Mutating a minibinder against an SMI1/KNR4 family protein

The target was an SMI1/KNR4 family protein from Actinomycetes, or possibly one domain of it.

Target sequence: MTAIAGRALELLRRADIPLGPGLSAQQLQTTEHRFGITFGPDHAALLRQATPRGPGWVDWLGNPEEVRQRLALPLEGVLFDVRENAFWPDRWGPRPASKPAALQKAREHLARVPVLLPVYGHRFLPAAPAGTGSPVFSVHQTDVIYYGVDLADYIAREFLPPTGPPLTSPTARIDFWSDLAEAGPTTRFW

Starting binder: MKRILLWFSAKMREEDIRDYLRDVVRHYKKRPATEEEIDELVEKYREYVRENPDDPYVRIVLD

Folding the sequences together gives this model.
């Protein structure tokens, strides 16, 4: 149990979010193997204690097609913007002239960015090797927004009445995704 | 204007689809969706499913 996961669990209970049993170590390991993922420490610690239930939450032990859909959202969203909305950050170098070549090059770059894992709705936490205290992102295509400085902060902001100052940039940065989040809604980082 | 992809399982329950759509509309409109907006999007979902009965996913692009 990380301190952040313990606080997130307390906040979920305060918000009256339905909670099922935590995943056993074996269930977590089986899930990670099945989907080819590794949960970050706060995410894993929370899921080991409780599984939030209801619309928007991930049923990790449920229909694997639905889980794979949720897992695919960040990459497929970026690729959609490459294809349909002219997304091409400067760090990728020159955009190939053909659409198939551009999509292939984008896939190669995206294979090296941190993996994001779904928490609730379109909110995501980075997978390992990202560590404790990673921020939560809202991800819609390349419209990426910080929704919490960490998992506990996110749960408080999403499900409980606001009590603190507006969200500012987190200290922990996640390559690529933090660049999108800090570029602003109308400004391409690239 | 940015094109928006709605992409979700064709097997989702309707109440889950409505919650997904409320989140997407809130995100892009910066305000809560109206029930009329959600009803219109659910009808697009139903139309997609009728026109694409073998597709396990709904894929709707909004302009």
């Amino acid at each position: 149990m990380t301190a952040i996961a313990g606080r997130a669990l307390e906040l979920l209970r305060r918000a009256d979010i339905p909670l099922g049993p935590g995943l056993s170590a074996q269930q977590l390991q089986t899930t990670e193997h099945r989907f080819g993922i590794t949960f970050g420490p706060d995410h894993a610690a929370l899921l080991r204690q409780a599984t939030p239930r209801g619309p928007g939450w991930v049923d990790w032990l449920g229909n694997p097609e639905e889980v794979r859909q949720r897992l695919a959202l960040p990459l497929e969203g970026v690729l959609f913007d490459v294809r349909e909305n002219a997304f091409w950050p400067d760090r990728w170098g020159p955009r190939p002239a053909s659409k198939p070549a551009a999509l292939q090059k984008a896939r190669e770059h995206l294979a090296r960015v941190p993996v994001l894992l779904p928490v609730y709705g379109h909110r995501f936490l980075p997978a390992a090797p990202a560590g404790t205290g990673s921020p939560v992102f809202s991800v819609h295509q390349t419209d990426v927004i910080y929704y919490g400085v960490d998992l506990a902060d996110y749960i408080a902001r999403e499900f409980l009445p606001p009590t603190g100052p507006p969200l500012t940039s987190p200290t922990a940065r996640i390559d690529f995704w933090s660049d999108l989040a800090e570029a602003g809604p109308t400004t391409r980082f690239w | 204007m940015k094109r928006i992809l709605l992409w979700f399982s064709a097997k989702m329950r309707e109440e889950d689809i409505r919650d997904y759509l409320r989140d997407v509309v809130r995100h892009y409109k910066k305000r809560p969706a109206t029930e009329e907006e959600i009803d219109e999007l659910v009808e697009k979902y139903r139309e997609y499913v009728r026109e694409n009965p073998d597709d396990p996913y709904v894929r709707i692009v909004l302009d």

All structures and binding effects described here were computed rather than measured.

1. With F8W and D16S together, the binder's predicted association with the target deteriorated. Its Phe8, in a loop, had made no lasting contact, and Asp16, in the first helix, had only grazed the target's Pro55. The candidate could not be placed reliably on the target, so there were no new contacts to read, and neither mutation could be singled out. The starting design remained the template.

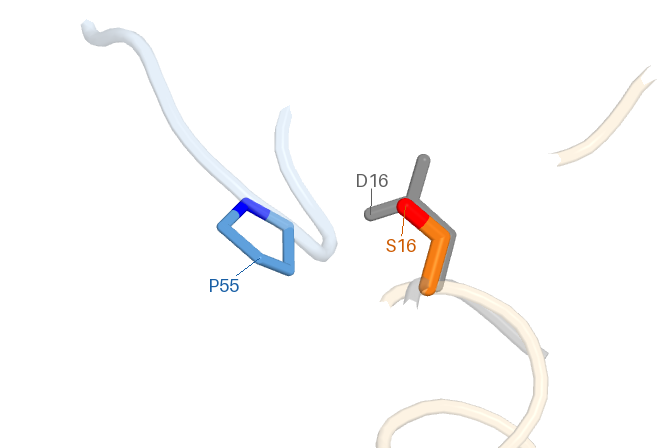
D16S near the target's Pro55, with the candidate laid onto the template's pose, the old side chain in gray, the new one in orange and target residues in blue. In every panel, a dashed line is a polar contact in that particular model; the text follows the consensus of the predictions, so the two can differ.

2. Introducing Y57K gave looser predicted binding. Tyr57, on the binder's second strand, had no persistent partner on the target, and the lysine candidate found no dependable binding position. Trading an aromatic ring for a flexible, charged chain may have unsettled the strand, but the contacts offered no explanation.

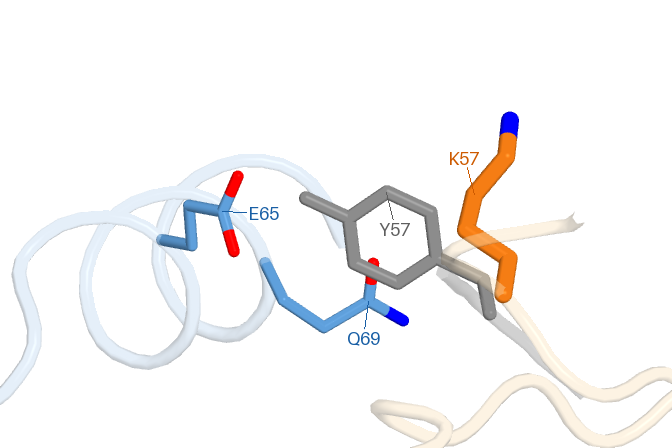
Y57K laid onto the template's pose, with the target's Glu65 and Gln69.

3. Candidate W7V behaved as a poorer binder in the prediction. Trp7, on the binder's first strand, had rested against Glu76 in a target helix. With valine there, the placement of the binder became uncertain. Valine suits a strand, but it was probably too short to replace the broad surface of the indole.

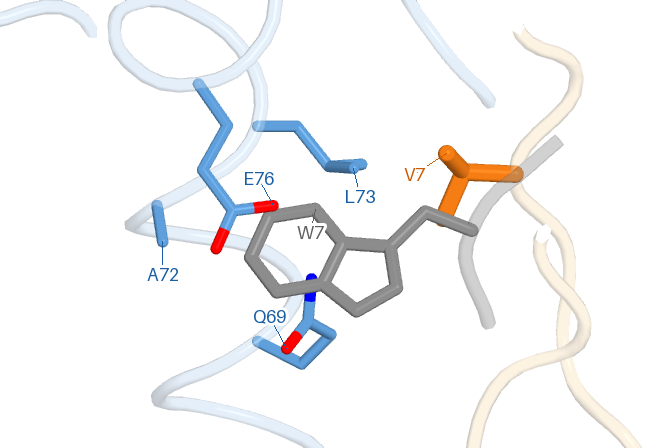
W7V beside the target's Gln69, Ala72, Leu73 and Glu76.

4. When the binder carried W7T, its complex was predicted to form less readily. Again the tryptophan that had lain against the target's Glu76 was removed, and no convincing arrangement emerged. Threonine has roughly the shape of valine with a hydroxyl in place of a methyl, so polarity apparently did not make up for a short side chain.

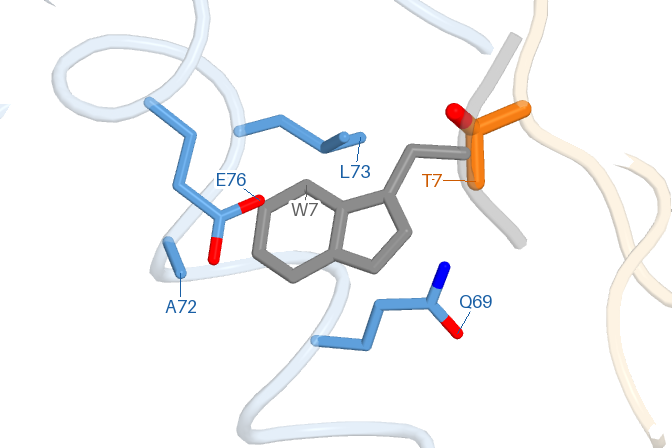
W7T beside the target's Gln69, Ala72, Leu73 and Glu76.

5. With W7Y, the modelled association improved greatly. The binder shifted, and Tyr7 only brushed the target's Gln69, where tryptophan had leaned on Glu76. The gains lay in the binder's first helix: Arg26 met the target's Trp190, and His27 settled against the target's Ser138 and hydrogen-bonded to it. A slimmer aromatic ring may have let the whole binder seat better. This candidate became the template.

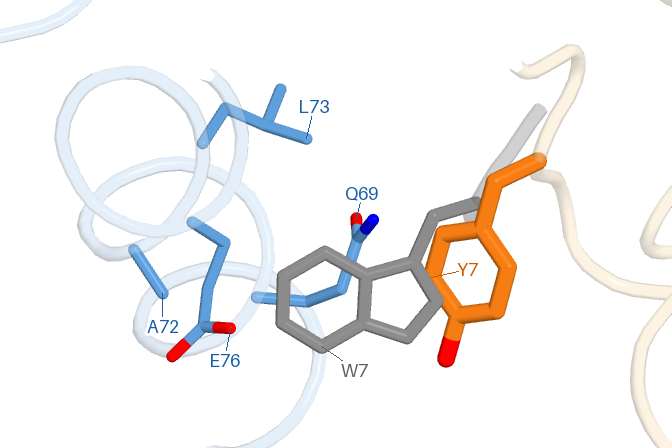
W7Y beside the target's Gln69, Ala72, Leu73 and Glu76.

6. Introducing D16F gave much looser predicted binding. The binder's Asp16 had been at the edge of contact with Pro55, in a target loop. A phenyl ring might be expected to stack on a proline, yet the candidate had no well-defined place on the target. The ring may have been too bulky, or the carboxylate may have mattered in a way that this light contact did not reveal.

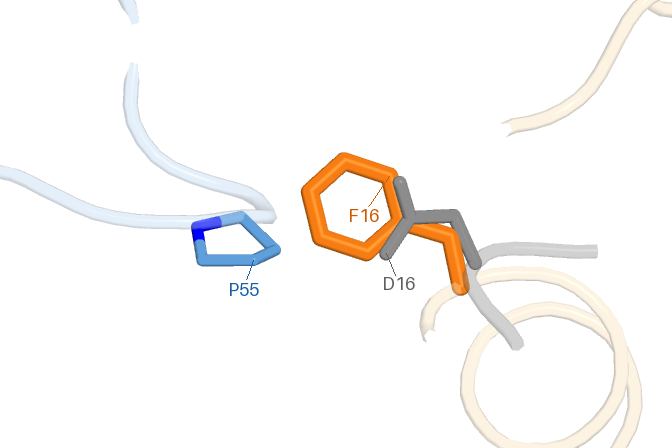
D16F laid onto the template's pose, with the target's Pro55.

7. Candidate H27Q behaved as a far weaker binder in the prediction. The binder's His27 had hydrogen-bonded to the target's Ser138 and Asp143 while lying against them and against Val139, His140 and Ile145. Glutamine bonded to Ser138 and to the backbone of both Ser138 and Asp143, but lost the bond to the Asp143 side chain and the packing with Ser138 and Val139. The binder's Arg26 also lost a salt bridge to the target's Glu158. These losses may have outweighed the gains elsewhere, which included a salt bridge from the binder's Lys30 to Asp143.

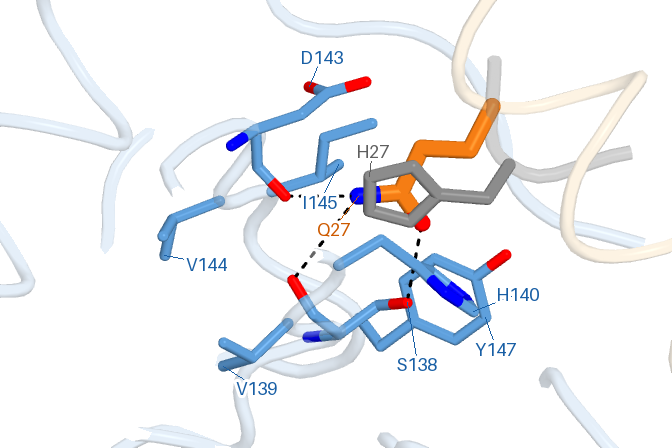
H27Q among the target's Ser138, Val139, His140, Asp143 and Ile145.

8. When the binder carried R13T and Y20Q, its complex was predicted to form more readily. Its loop position 13 made no sustained contact with either side chain. In the first helix, Tyr20 had simply rested on the target's His122, whereas Gln20 also hydrogen-bonded to it, as an amide readily can to an imidazole. The binder moved, bringing its Leu5 against the target's Leu73, Glu76 and Gln141. Its Arg26 left the like-charged target Arg123, though salt bridges from Arg26 to the target's Glu158 and from Lys2 to the target's Asp81 were lost. Neither mutation was tested alone, so the credit belonged to the pair, and both entered the template.

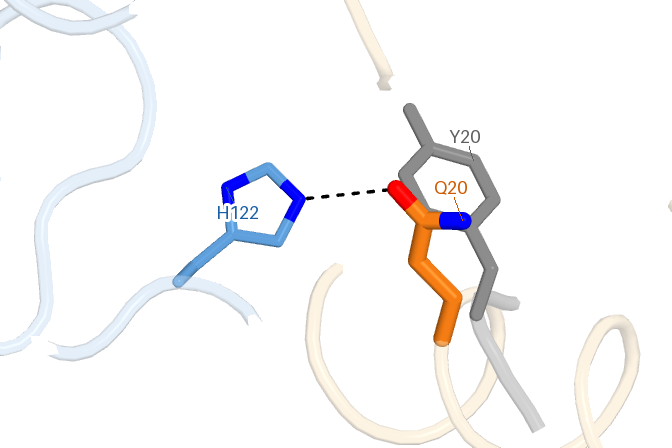
Y20Q beside the target's His122.

9. With Y7W and P56G, the predicted association deteriorated sharply. In the template, the binder's Tyr7 now lay against the target's Arg70, Leu73, Gly121 and His122. Tryptophan kept most of this, but touched the target's Gly56 instead of Gly121. The binder's loop residue Pro56 had pressed against the target's Gln69, which glycine scarcely reached. A poorer fit of the larger ring, a more flexible loop, or both could have been responsible.

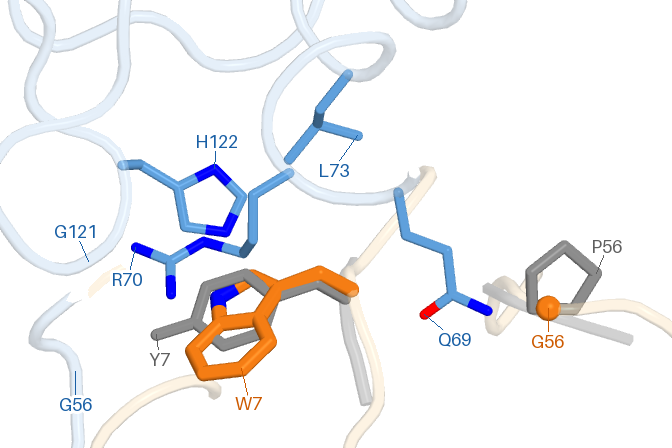
Y7W and P56G with the target's Gly56, Gln69, Arg70, Leu73, Gly121 and His122.

10. Introducing H27Q into the template that now carried R13T and Y20Q gave tighter predicted binding. This time the binder's Gln27 kept the histidine's hydrogen bonds to the target's Ser138 and Asp143, along with its packing against those residues, His140 and Ile145. It also added a bond to the Ser138 backbone. The binder's Arg26 gained a hydrogen bond to the target's Tyr147, although it came close to Arg123 again, and the binder's Tyr28 let go of His140 and Asp143. The contrast with candidate 7 suggested that the amide paid off only once the shifted helix let it engage its partners fully. H27Q joined the template.

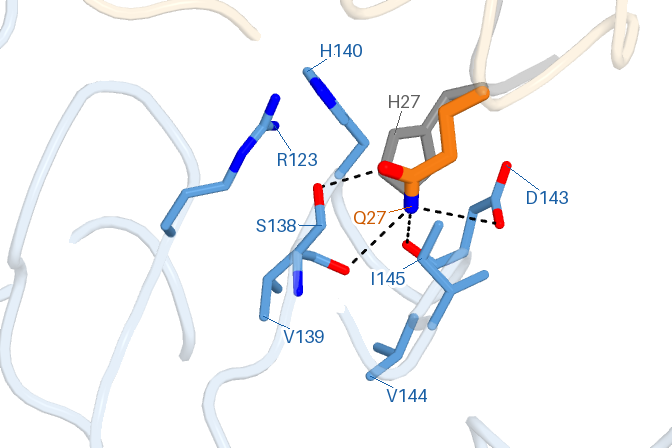
H27Q among the target's Arg123, Ser138, Val139, His140, Asp143 and Ile145.

11. Candidate Y7N behaved as a severely compromised binder in the prediction. Where the binder's Tyr7 had spanned the target's Arg70, Leu73, Gly121 and His122, asparagine made only glancing contact with Leu73. Along the same strand, Leu5 came away from the target's Leu73 and Glu76, and Arg3 lost its salt bridge to the target's Glu84. A new salt bridge from the binder's Lys2 to the target's Asp143 did not compensate. As with valine and threonine, the side chain seemed too small for the site.

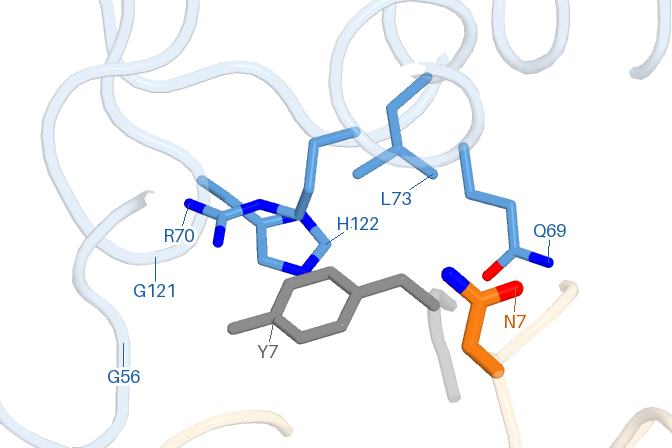
Y7N with the target's Arg70, Leu73, Gly121 and His122.

12. When the binder carried F8M, its complex was predicted to form far less readily. Its Phe8 had been hydrogen-bonded through the backbone to the target's Gln69, while Met8 held no lasting contact. The binder's Leu5 also lost its packing with the target's Leu73, Glu76 and Gln141, although its Val61 reached the target's Phe80. Methionine has the same backbone atoms, so the effect was probably indirect, with the phenyl ring helping to hold the loop in shape.

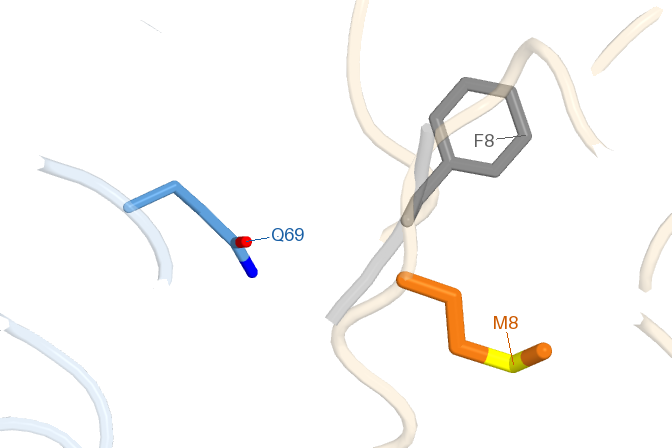
F8M beside the target's Gln69.

13. With V24I, the modelled association deteriorated greatly. Both valine and isoleucine at this position in the binder's first helix lay against the target's His140, so the local contact did not explain the drop. Farther off, the binder's Leu5 again parted from the target's Leu73, Glu76 and Gln141. The extra methylene may have been enough to nudge a snugly fitted binder out of position.

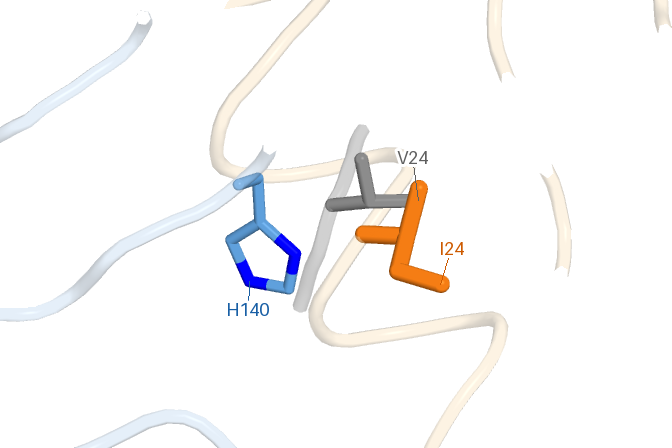
V24I beside the target's His140.

14. Introducing D23E gave much looser predicted binding. Like the binder's Asp23, glutamate formed a salt bridge with the target's Arg123 and a hydrogen bond with His140. However, the binder's Tyr7 lost touch with the target's Gly121 and His122, and its Phe8 lost the backbone bond to Gln69. Keeping the same partners with a longer side chain probably displaced the binder, so length appeared to matter as well as charge.

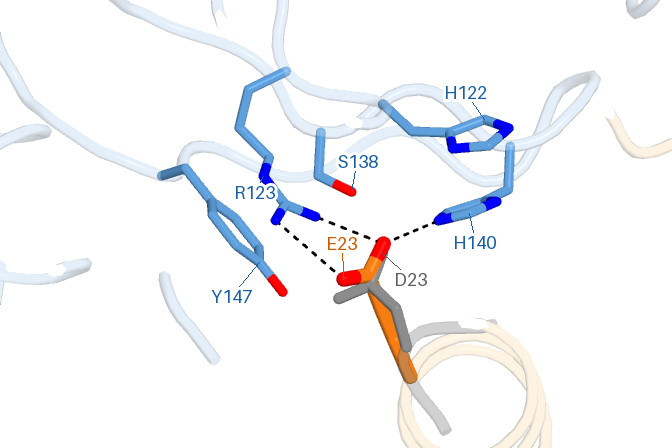
D23E with the target's His122, Arg123, Ser138, His140 and Tyr147.

15. Candidate D16R behaved as a much poorer binder in the prediction. The binder's Asp16 had by now settled against the target's Pro55. Arginine kept that contact and hydrogen-bonded to the backbone of the target's Trp57, but put a positive charge near the target's Arg70. The binder shifted, and despite new contacts from its Tyr7 and Glu15, its Leu5 left the target's Leu73, Glu76 and Gln141. Repulsion may have contributed, though neutral phenylalanine had also fared badly here, which pointed more generally to a preference for the small, acidic residue.

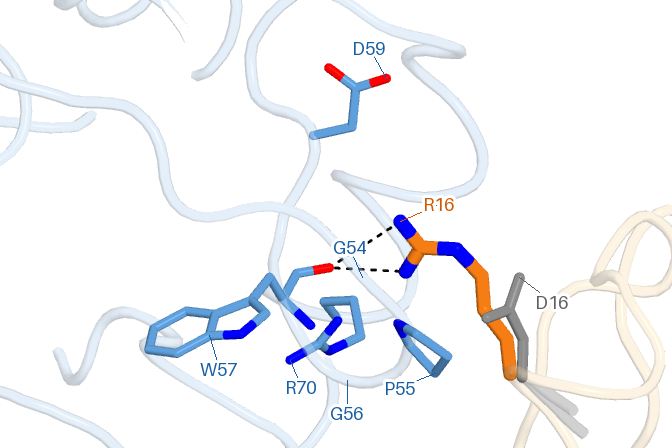
D16R with the template laid onto the new pose, showing the target's Pro55, Trp57 and Arg70.

16. When the binder carried Q27G, its complex was predicted to form far less readily. Glycine had no side chain to continue the hydrogen bonds from the binder's Gln27 to the target's Ser138 and Asp143, and it only skimmed Asp143 and Ile145. The binder's Tyr7 also lost the target's Gly121 and His122, and its Phe8 lost the bond to Gln69. Removing this anchor seemed to loosen distant parts of the interface, and glycine may also have weakened the helix.

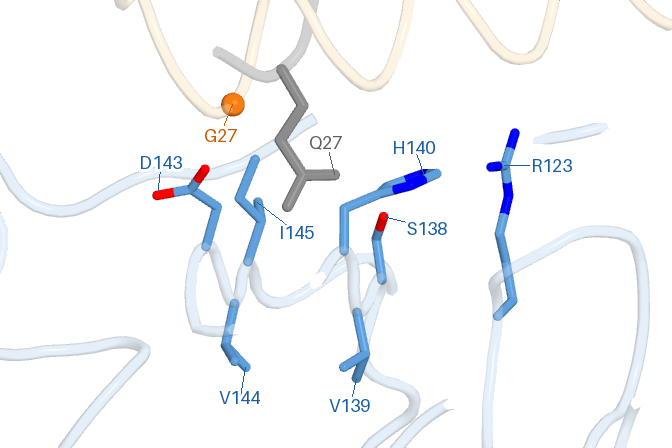
Q27G among the target's Ser138, His140, Asp143 and Ile145.

17. With Q27M, the predicted association deteriorated steeply. Methionine is close to glutamine in length and still lay against the target's His140, Asp143 and Ile145, but it made none of the hydrogen bonds to Ser138 and Asp143. The binder's Asp23 also lost its bond to the target's His140, and its Phe8 the bond to Gln69. Filling the space was apparently not enough at a site lined with polar groups.

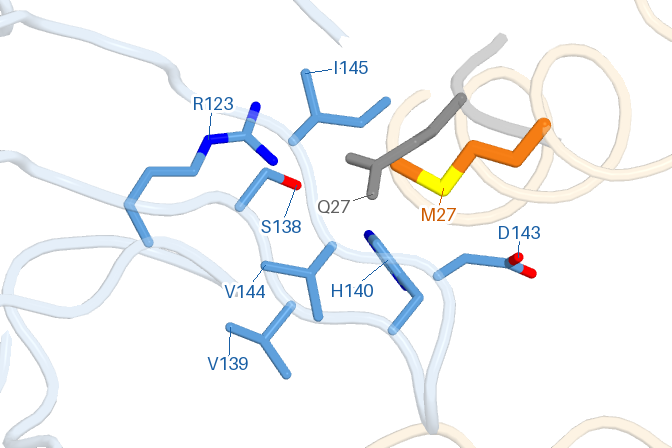
Q27M among the target's Ser138, His140, Asp143 and Ile145.

The best design overall was candidate 10, which carried W7Y, R13T, Y20Q and H27Q. It was predicted to bind far better than the starting design, with a confidently modelled interface.

Final binder: MKRILLYFSAKMTEEDIRDQLRDVVRQYKKRPATEEEIDELVEKYREYVRENPDDPYVRIVLD

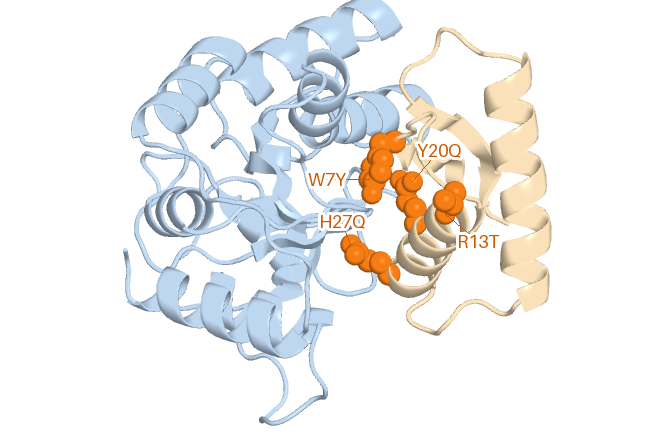
The whole final complex, with the target in pale blue, the binder in pale orange and the side chains that differ from the start as orange spheres.

The predictions favored a binder that held this target with both its strands and its first helix. On the first strand, they favored tyrosine at position 7, large enough to span the target's Arg70, Leu73, Gly121 and His122, over tryptophan or short side chains. The hydrophobic Leu5 lay against the target's Leu73, Glu76, Phe80 and Gln141, and its loosening recurred among the poorer candidates. Arg3 supplied a positive charge for the target's Glu84, while Phe8 and Tyr57, both best left unchanged, bonded with the target's Gln69.

Along the helix, the predictions favored polar side chains of the right reach: glutamine at 20 for the target's His122 (tested only with Thr13), aspartate at 23 for Arg123 and His140, and a hydrogen-bonding residue at 27 for Ser138 and Asp143. Glutamine was preferred at 27 only after R13T and Y20Q were in place. The changes to avoid, on these predictions, were bulky or positive residues at 16, even slightly larger ones at 23 and 24, and any at 27 that gave up its hydrogen bonds.